A tyrosine, followed by two leucines and a proline, marks a loop on this target, a WYL domain-containing protein from a Gammaproteobacteria bacterium. The binder is a helical miniprotein of 72 residues. All structures and binding effects described here come from computer prediction, not from experiments.

Target sequence: MDKSQCKEHARYMVTLRDEKGRLRPENFYVYRCYDDFMVVRFLDQDAFVHKLKYDDVVKVVKVTDVPLEKRYLLPEALLAKDNWKDKEVLHIYATSPGLGK

Starting binder: GMPSERELEEIAEEKLREARRLGIPRDQFEFLFKVAVNFAAQRARKEPVTAESLRRELRAFLEDVAARIRAR

The two are predicted to dock like this:
């Protein structure tokens, strides 16, 4: 995948290469398209936002635009390019105790 | 460290009421709250996160998101 195929506020069904080089299906929502990476949320992971390199997306299977009223918004401060420059992927693993889902 | 589970529940209820007043849908708020707690947990690995600092951060998030909803 490359930047020209990246659309903000779209859902992607892809084949992804993980850290161990294994291929697996994934679905993600795109918040930002930067030059070498995207800021995404994996749809099977609750409330985790990731830096995802285009090179780790092996195949794009389907792209779906997300209507405005169905988008989950994030503050601009969290999406800013500078938050994502210094480290690979932020793996944010926390149980959200207050909302009971 | 993080605030206790009871403190997080109290903050969640308080901020849900604020989100309603700002016109933020419940599911949008639930997502924002989980994201905020997840980022706070990352910071808590380095320094304690207080209930007051989390409240302040959530208020800023709610105001930003509410403004973007209104701009639709």
């Amino acid at each position: 995948m490359d930047k020209s195929q990246c659309k903000e506020h779209a859902r992607y069904m892809v084949t992804l290469r993980d850290e161990k080089g294994r291929l697996r299906p994934e679905n993600f929502y795109v918040y930002r398209c930067y030059d070498d990476f995207m800021v995404v949320r994996f749809l099977d992971q609750d409330a985790f936002v990731h830096k995802l390199k285009y090179d780790d997306v092996v195949k794009v299977v389907k792209v779906t635009d997300v209507p405005l009223e169905k988008r989950y918004l994030l503050p601009e401060a969290l999406l800013a390019k500078d938050n994502w420059k210094d480290k690979e992927v932020l793996h944010i693993y926390a149980t959200s105790p207050g909302l009971g889902k | 460290g993080m605030p206790s589970e009871r403190e997080l529940e109290e903050i969640a209820e308080e901020k849900l009421r604020e989100a309603r007043r700002l016109g933020i849908p419940r599911d949008q708020f639930e997502f924002l709250f989980k994201v905020a707690v997840n980022f706070a947990a990352q910071r808590a690995r380095k320094e304690p996160v207080t209930a007051e600092s989390l409240r302040r951060e959530l208020r800023a998030f709610l105001e930003d998101v509410a403004a973007r909803i209104r701009a639709r």

At the start, the binder's second and third helices lie against that loop, Y72 to P75. The second helix also reaches target I92, and the binder's last residue rests on target L68. The best design so far is called the incumbent.

## Design 1: position 31

With F31→K, the binder is predicted to bind far worse. The phenylalanine lies against target R41, Y72 and L74, whereas the lysine variant has no reliable pose. Lysine probably suits this site poorly because it removes a broad nonpolar face and brings positive charge near an arginine.

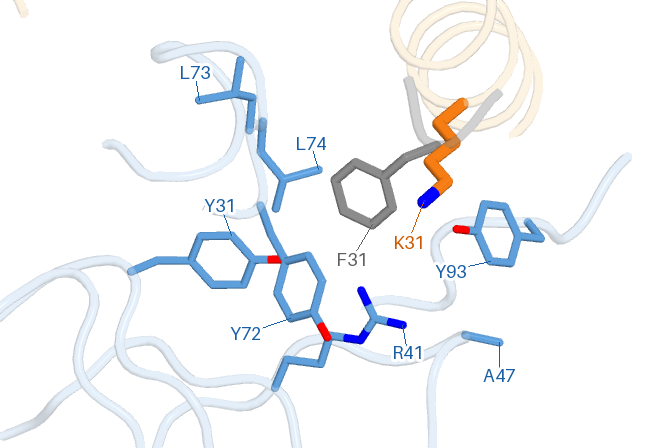
F31→K near target R41, Y72 and L74, with the old side chain gray, the new one orange and target residues blue. Throughout, dashed lines are the polar contacts of just the one model drawn; only those that persist from model to model count as bonds in the text.

## Design 2: positions 30 and 35

E30→A with V35→P is expected to reduce affinity sharply. E30 only grazes target K101, while V35 meets target L74. The variant cannot be placed confidently. Proline may disrupt the second helix, though neither change is tested alone.

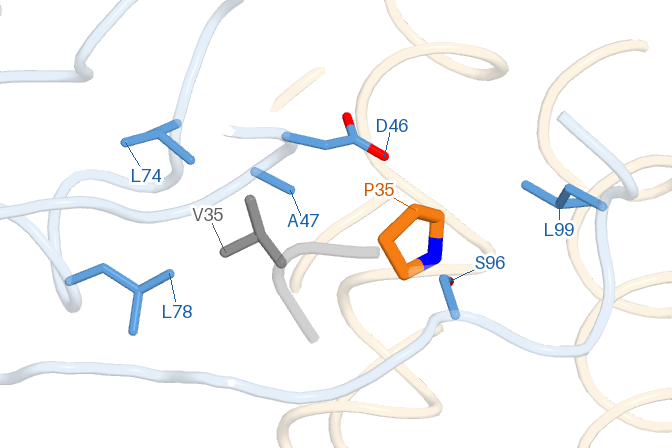
V35→P near target L74 and L78, overlaid on the earlier pose.

## Design 3: positions 9, 28 and 72

The combination of E9→A, Q28→W and R72→Y scores below the incumbent. E9 hardly reaches the target, but Q28 touches target Y72 and L73 and hydrogen-bonds to the L73 backbone, and R72 bonds to the target's L68 backbone. No dependable pose emerges, so the cause is uncertain.

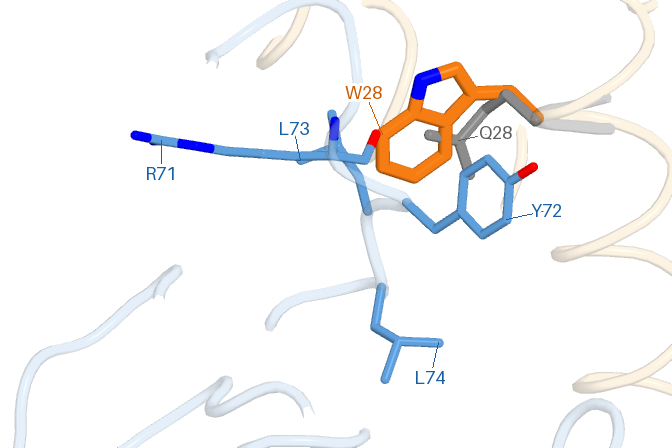
Q28→W beside target Y72 and L73, overlaid on the earlier pose.

## Design 4: positions 5 and 35

Making E5→D and V35→M is predicted to diminish binding. E5 merely brushes target P97, so suspicion falls on V35, where the longer methionine may fit poorly against target L74. The pose is too uncertain to confirm this.

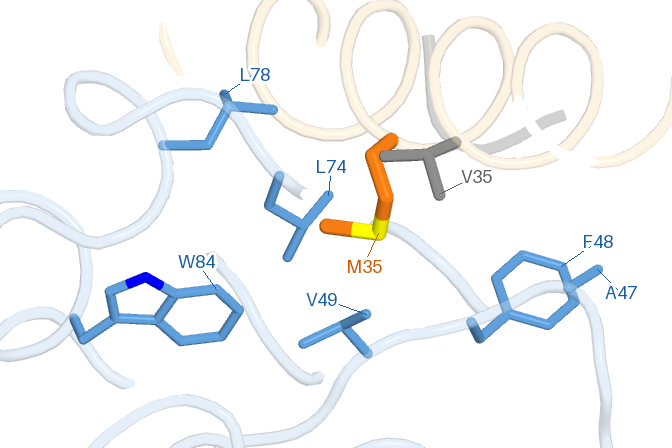
V35→M near target L74 and L78.

## Design 5: positions 27 and 34

The D27→P, K34→S variant is expected to be a weaker binder. D27 rests on target Y72, and K34 has no lasting contact. The new arrangement is unresolved, but both replacements generally favor helices less, which could unsettle this segment.

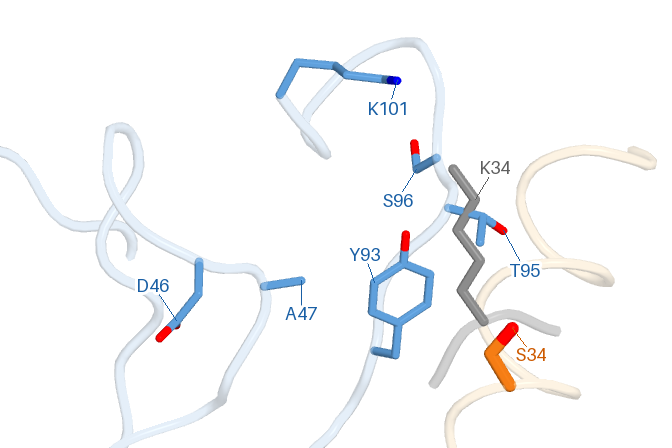
K34→S near target Y93 and T95.

## Design 6: position 68

R68→E is predicted to bind worse. The arginine touches target L73, bonds to the L74 backbone and forms a salt bridge with E76, although it lies near the like-charged target R32. Glutamate yields no trustworthy pose, plausibly because it cannot donate that hydrogen bond and repels E76.

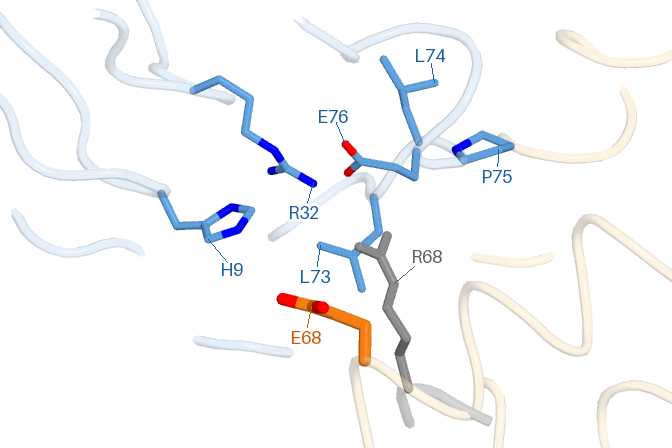
R68→E among target R32, L74 and E76.

## Design 7: positions 39, 64 and 68

Together, F39→M, D64→N and R68→Q are expected to enhance affinity, and all are carried forward. Q68 gives up the salt bridge but keeps the bond to the target's L74 backbone, with no charge to oppose R32. N64 retains the bond to the target's E76 backbone and adds another to that residue. M39 keeps target L78 but loses I92, while binder V65 gains P75. Neutral amides seem to suit this patch of mixed charge, although no single change can be credited.

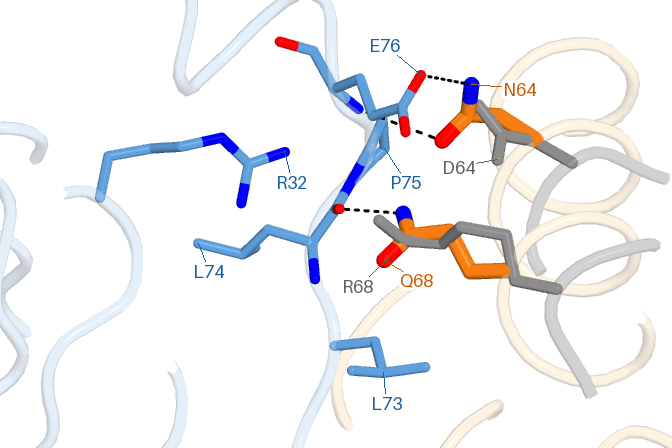
R68→Q and D64→N beside target L74, P75 and E76.

## Design 8: positions 30 and 32

E30→P with L32→I scores far below the incumbent. In the incumbent, E30 contacts target L99 and L32 contacts P75; the variant has no clear placement. Proline may distort the helix, and isoleucine's branch near the backbone may fit P75 less well.

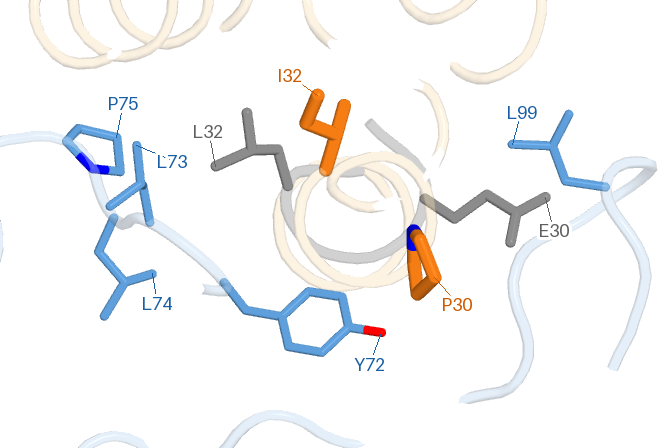
L32→I and E30→P near target P75 and L99, overlaid on the earlier pose.

## Design 9: position 54

L54→F is predicted to boost binding greatly and joins the incumbent. Neither side chain at this third-helix position steadily touches the target, yet the interface shifts. Binder F31 gains target Y93, M39 moves from L78 to I92, and Q42 bonds to the H91 backbone. Contacts from F33 to target L99 and F61 to L78 disappear. The larger ring may repack the binder's helices and so act indirectly.

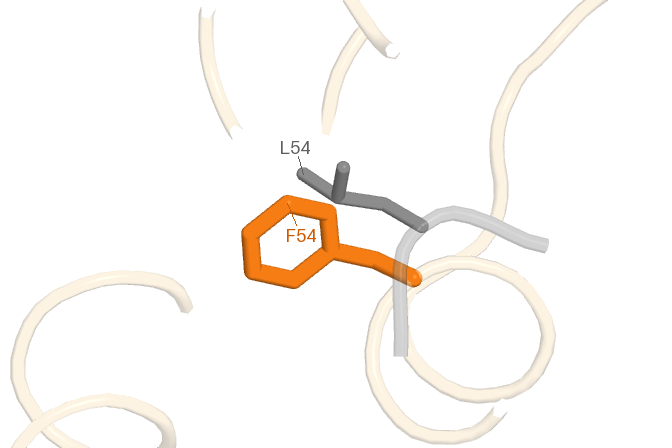
L54→F, with no target residue close enough to be drawn.

## Design 10: position 38

N38→V is expected to reduce affinity. Both side chains lie against target I92 and Y93, but only asparagine hydrogen-bonds to the H91 backbone. Losing that bond is the likely cost.

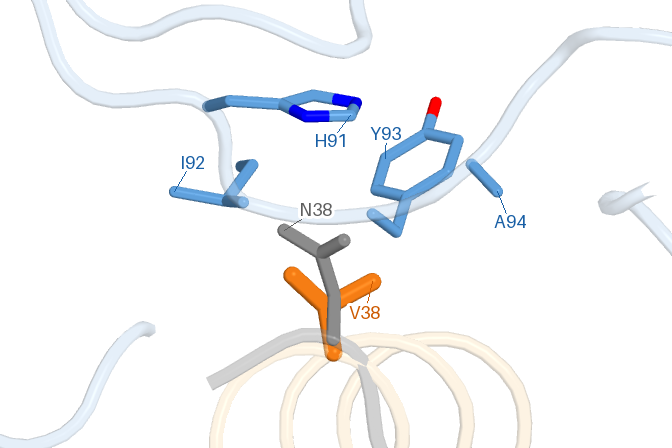
N38→V beside target H91, I92 and Y93.

## Design 11: positions 31, 61 and 69

A binder carrying F31→M, F61→L and I69→V is predicted to bind much worse. F31 now spans target R41, Y72, L74, I92 and Y93, while F61 covers P75 and I69 meets L68. No convincing pose remains. All three replacements are smaller, suggesting that hydrophobicity cannot compensate for lost bulk and shape.

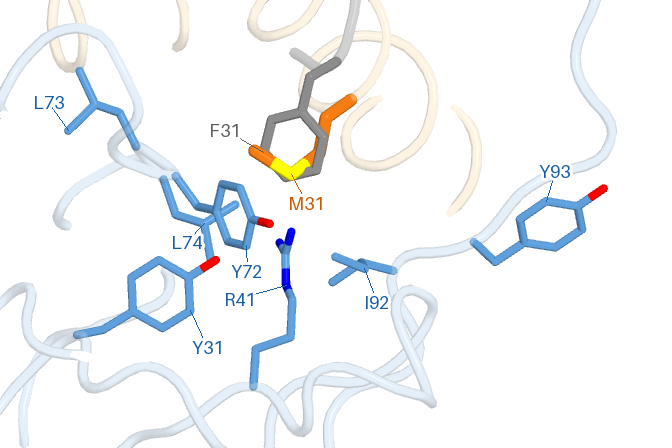
F31→M among target R41, Y72, L74, I92 and Y93.

## Design 12: positions 6 and 72

R6→A with R72→Y is expected to give a stronger binder, and both changes are kept. Position 6 makes no steady contact either way. R72 bonds to target H9 but sits near the positive R71; tyrosine gives up H9, bonds to R71 and still rests on L68. Relief of repulsion is a plausible explanation, though R6→A may contribute. R72→Y also appears in design 3, whose other changes may have masked a benefit.

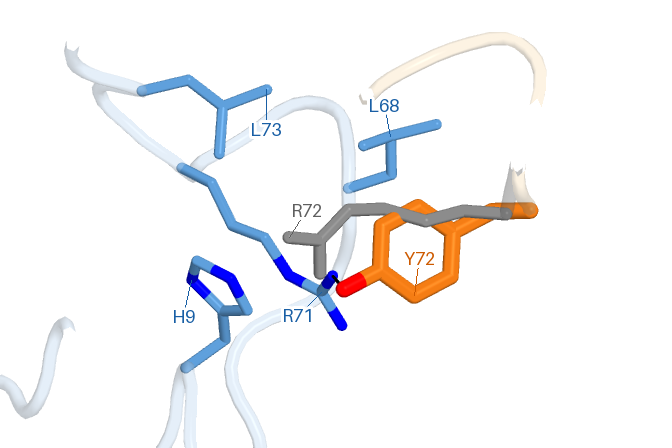
R72→Y near target H9, L68 and R71.

## Design 13: positions 5, 37 and 69

E5→Y, V37→M and I69→F together are predicted to diminish binding severely. Position 5 stays clear of the target, and position 37 loses its faint touch on L99. F69 engages target L68 and L73 more fully than isoleucine, but other contacts vanish: binder M39 with L90, Q42 with H91 and Q68 with E76. A local gain may come at the expense of the overall fit.

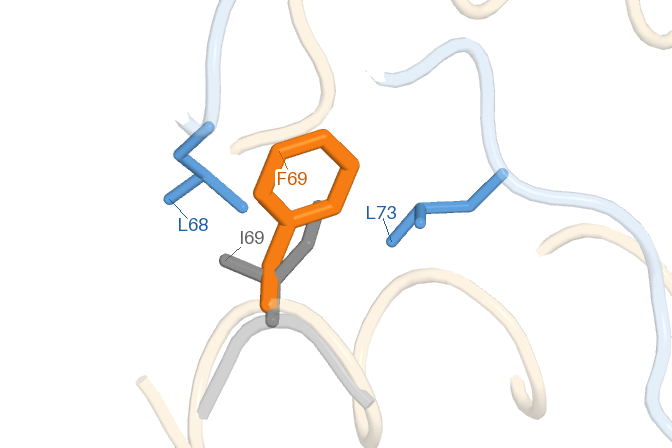
I69→F beside target L68 and L73.

## Design 14: positions 31 and 38

The F31→L, N38→S variant is expected to be a far weaker binder. Leucine keeps target Y72 and Y93 but loses R41, L74 and I92, and serine no longer bonds to H91. Binder Q28, V35 and M39 also lose contacts, despite new ones with target L99 and L78. Both replacements appear too small to reach their partners.

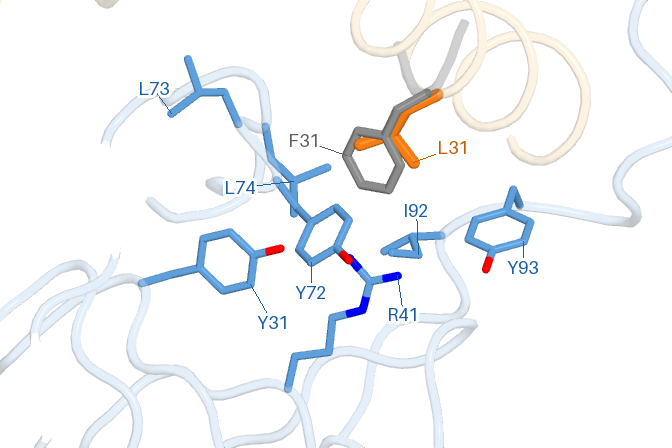
F31→L among target R41, Y72, L74 and Y93.

## Design 15: position 28

Q28→Y scores well below the incumbent, by a large margin. Glutamine fits against target Y72 and L73 and bonds to the L73 backbone, whereas tyrosine leaves the pose undetermined. A rigid ring probably cannot reproduce that bond, which would also fit the result with tryptophan in design 3.

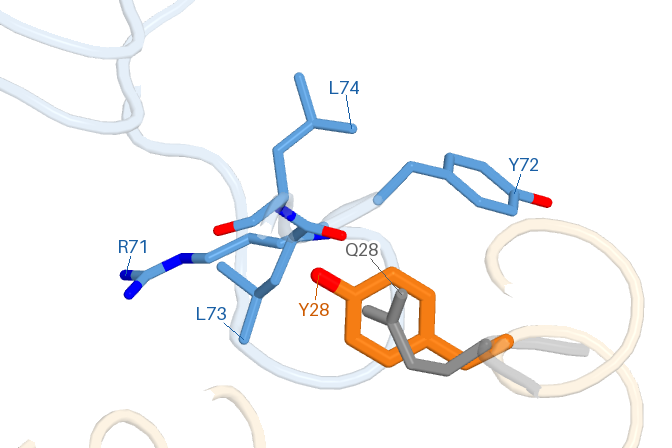
Q28→Y beside target Y72 and L73, overlaid on the earlier pose.

## Design 16: position 72

Binder Y72→F leaves predicted affinity about the same, so tyrosine stays. Phenylalanine loses the hydrogen bond to target R71 but lies against H9, L68, R71 and L73, and binder I69 gains L73. The extra packing may offset the missing bond.

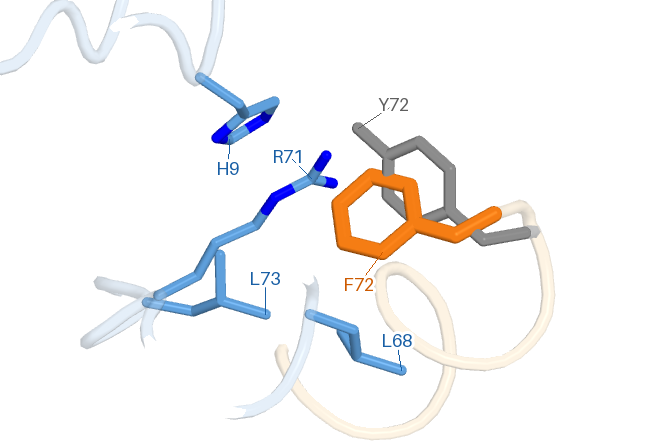
Binder Y72→F among target H9, L68, R71 and L73.

## Design 17: positions 61 and 65

With F61→A and V65→L, the binder is predicted to bind far worse. F61 and V65 both meet target P75, and V65 also touches L73. The variant has no credible pose. Alanine probably uncovers the proline, and leucine may not fill the gap.

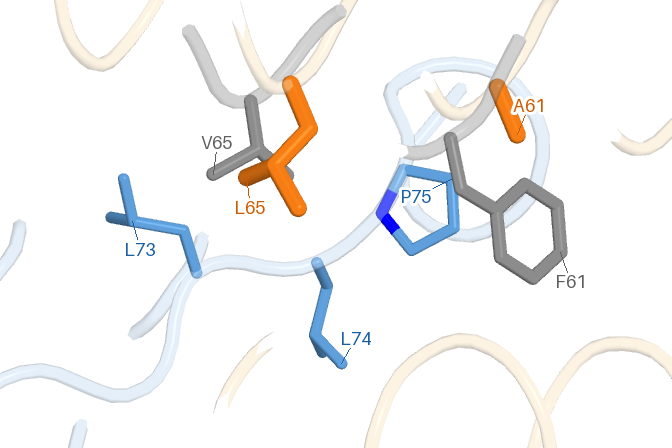
V65→L and F61→A near target L73, L74 and P75.

## What the target favors

Design 12 is the best overall. It carries R6→A, F39→M, L54→F, D64→N, R68→Q and R72→Y, has a confidently modelled interface and is predicted to bind far better than the starting design.

Final binder: GMPSEAELEEIAEEKLREARRLGIPRDQFEFLFKVAVNMAAQRARKEPVTAESFRRELRAFLENVAAQIRAY

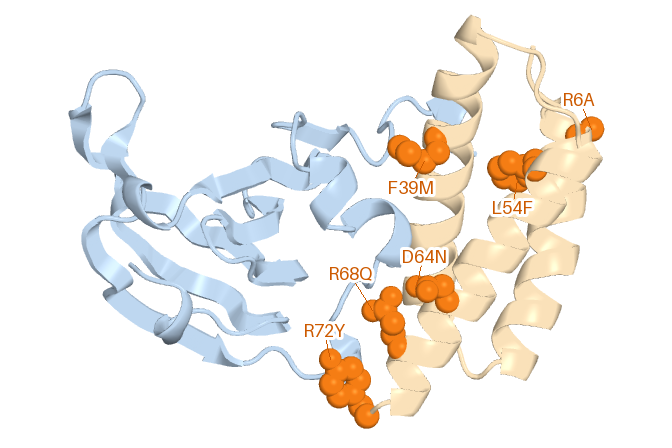
The final complex, with the target pale blue, the binder pale orange and side chains that differ from the start as orange spheres.

The predictions favor nonpolar coverage of the target's Y72 to P75 loop and its I92 and Y93. Binder F31 bridges both stretches, supported by V35 and M39, while L32, F61 and V65 surround target P75. Around this core, amides suit the target's backbone: binder Q28 bonds to L73, Q68 to L74, N64 to E76, and N38 and Q42 to H91. Either tyrosine or phenylalanine serves at binder position 72, and phenylalanine is favored at 54, away from the interface.

The predictions disfavor replacing F31, putting a large ring at binder position 28, removing the amide at 38 or placing a negative charge at 68. Prolines in the second helix and smaller residues at 61 also look unfavorable, although these are tested only alongside other changes.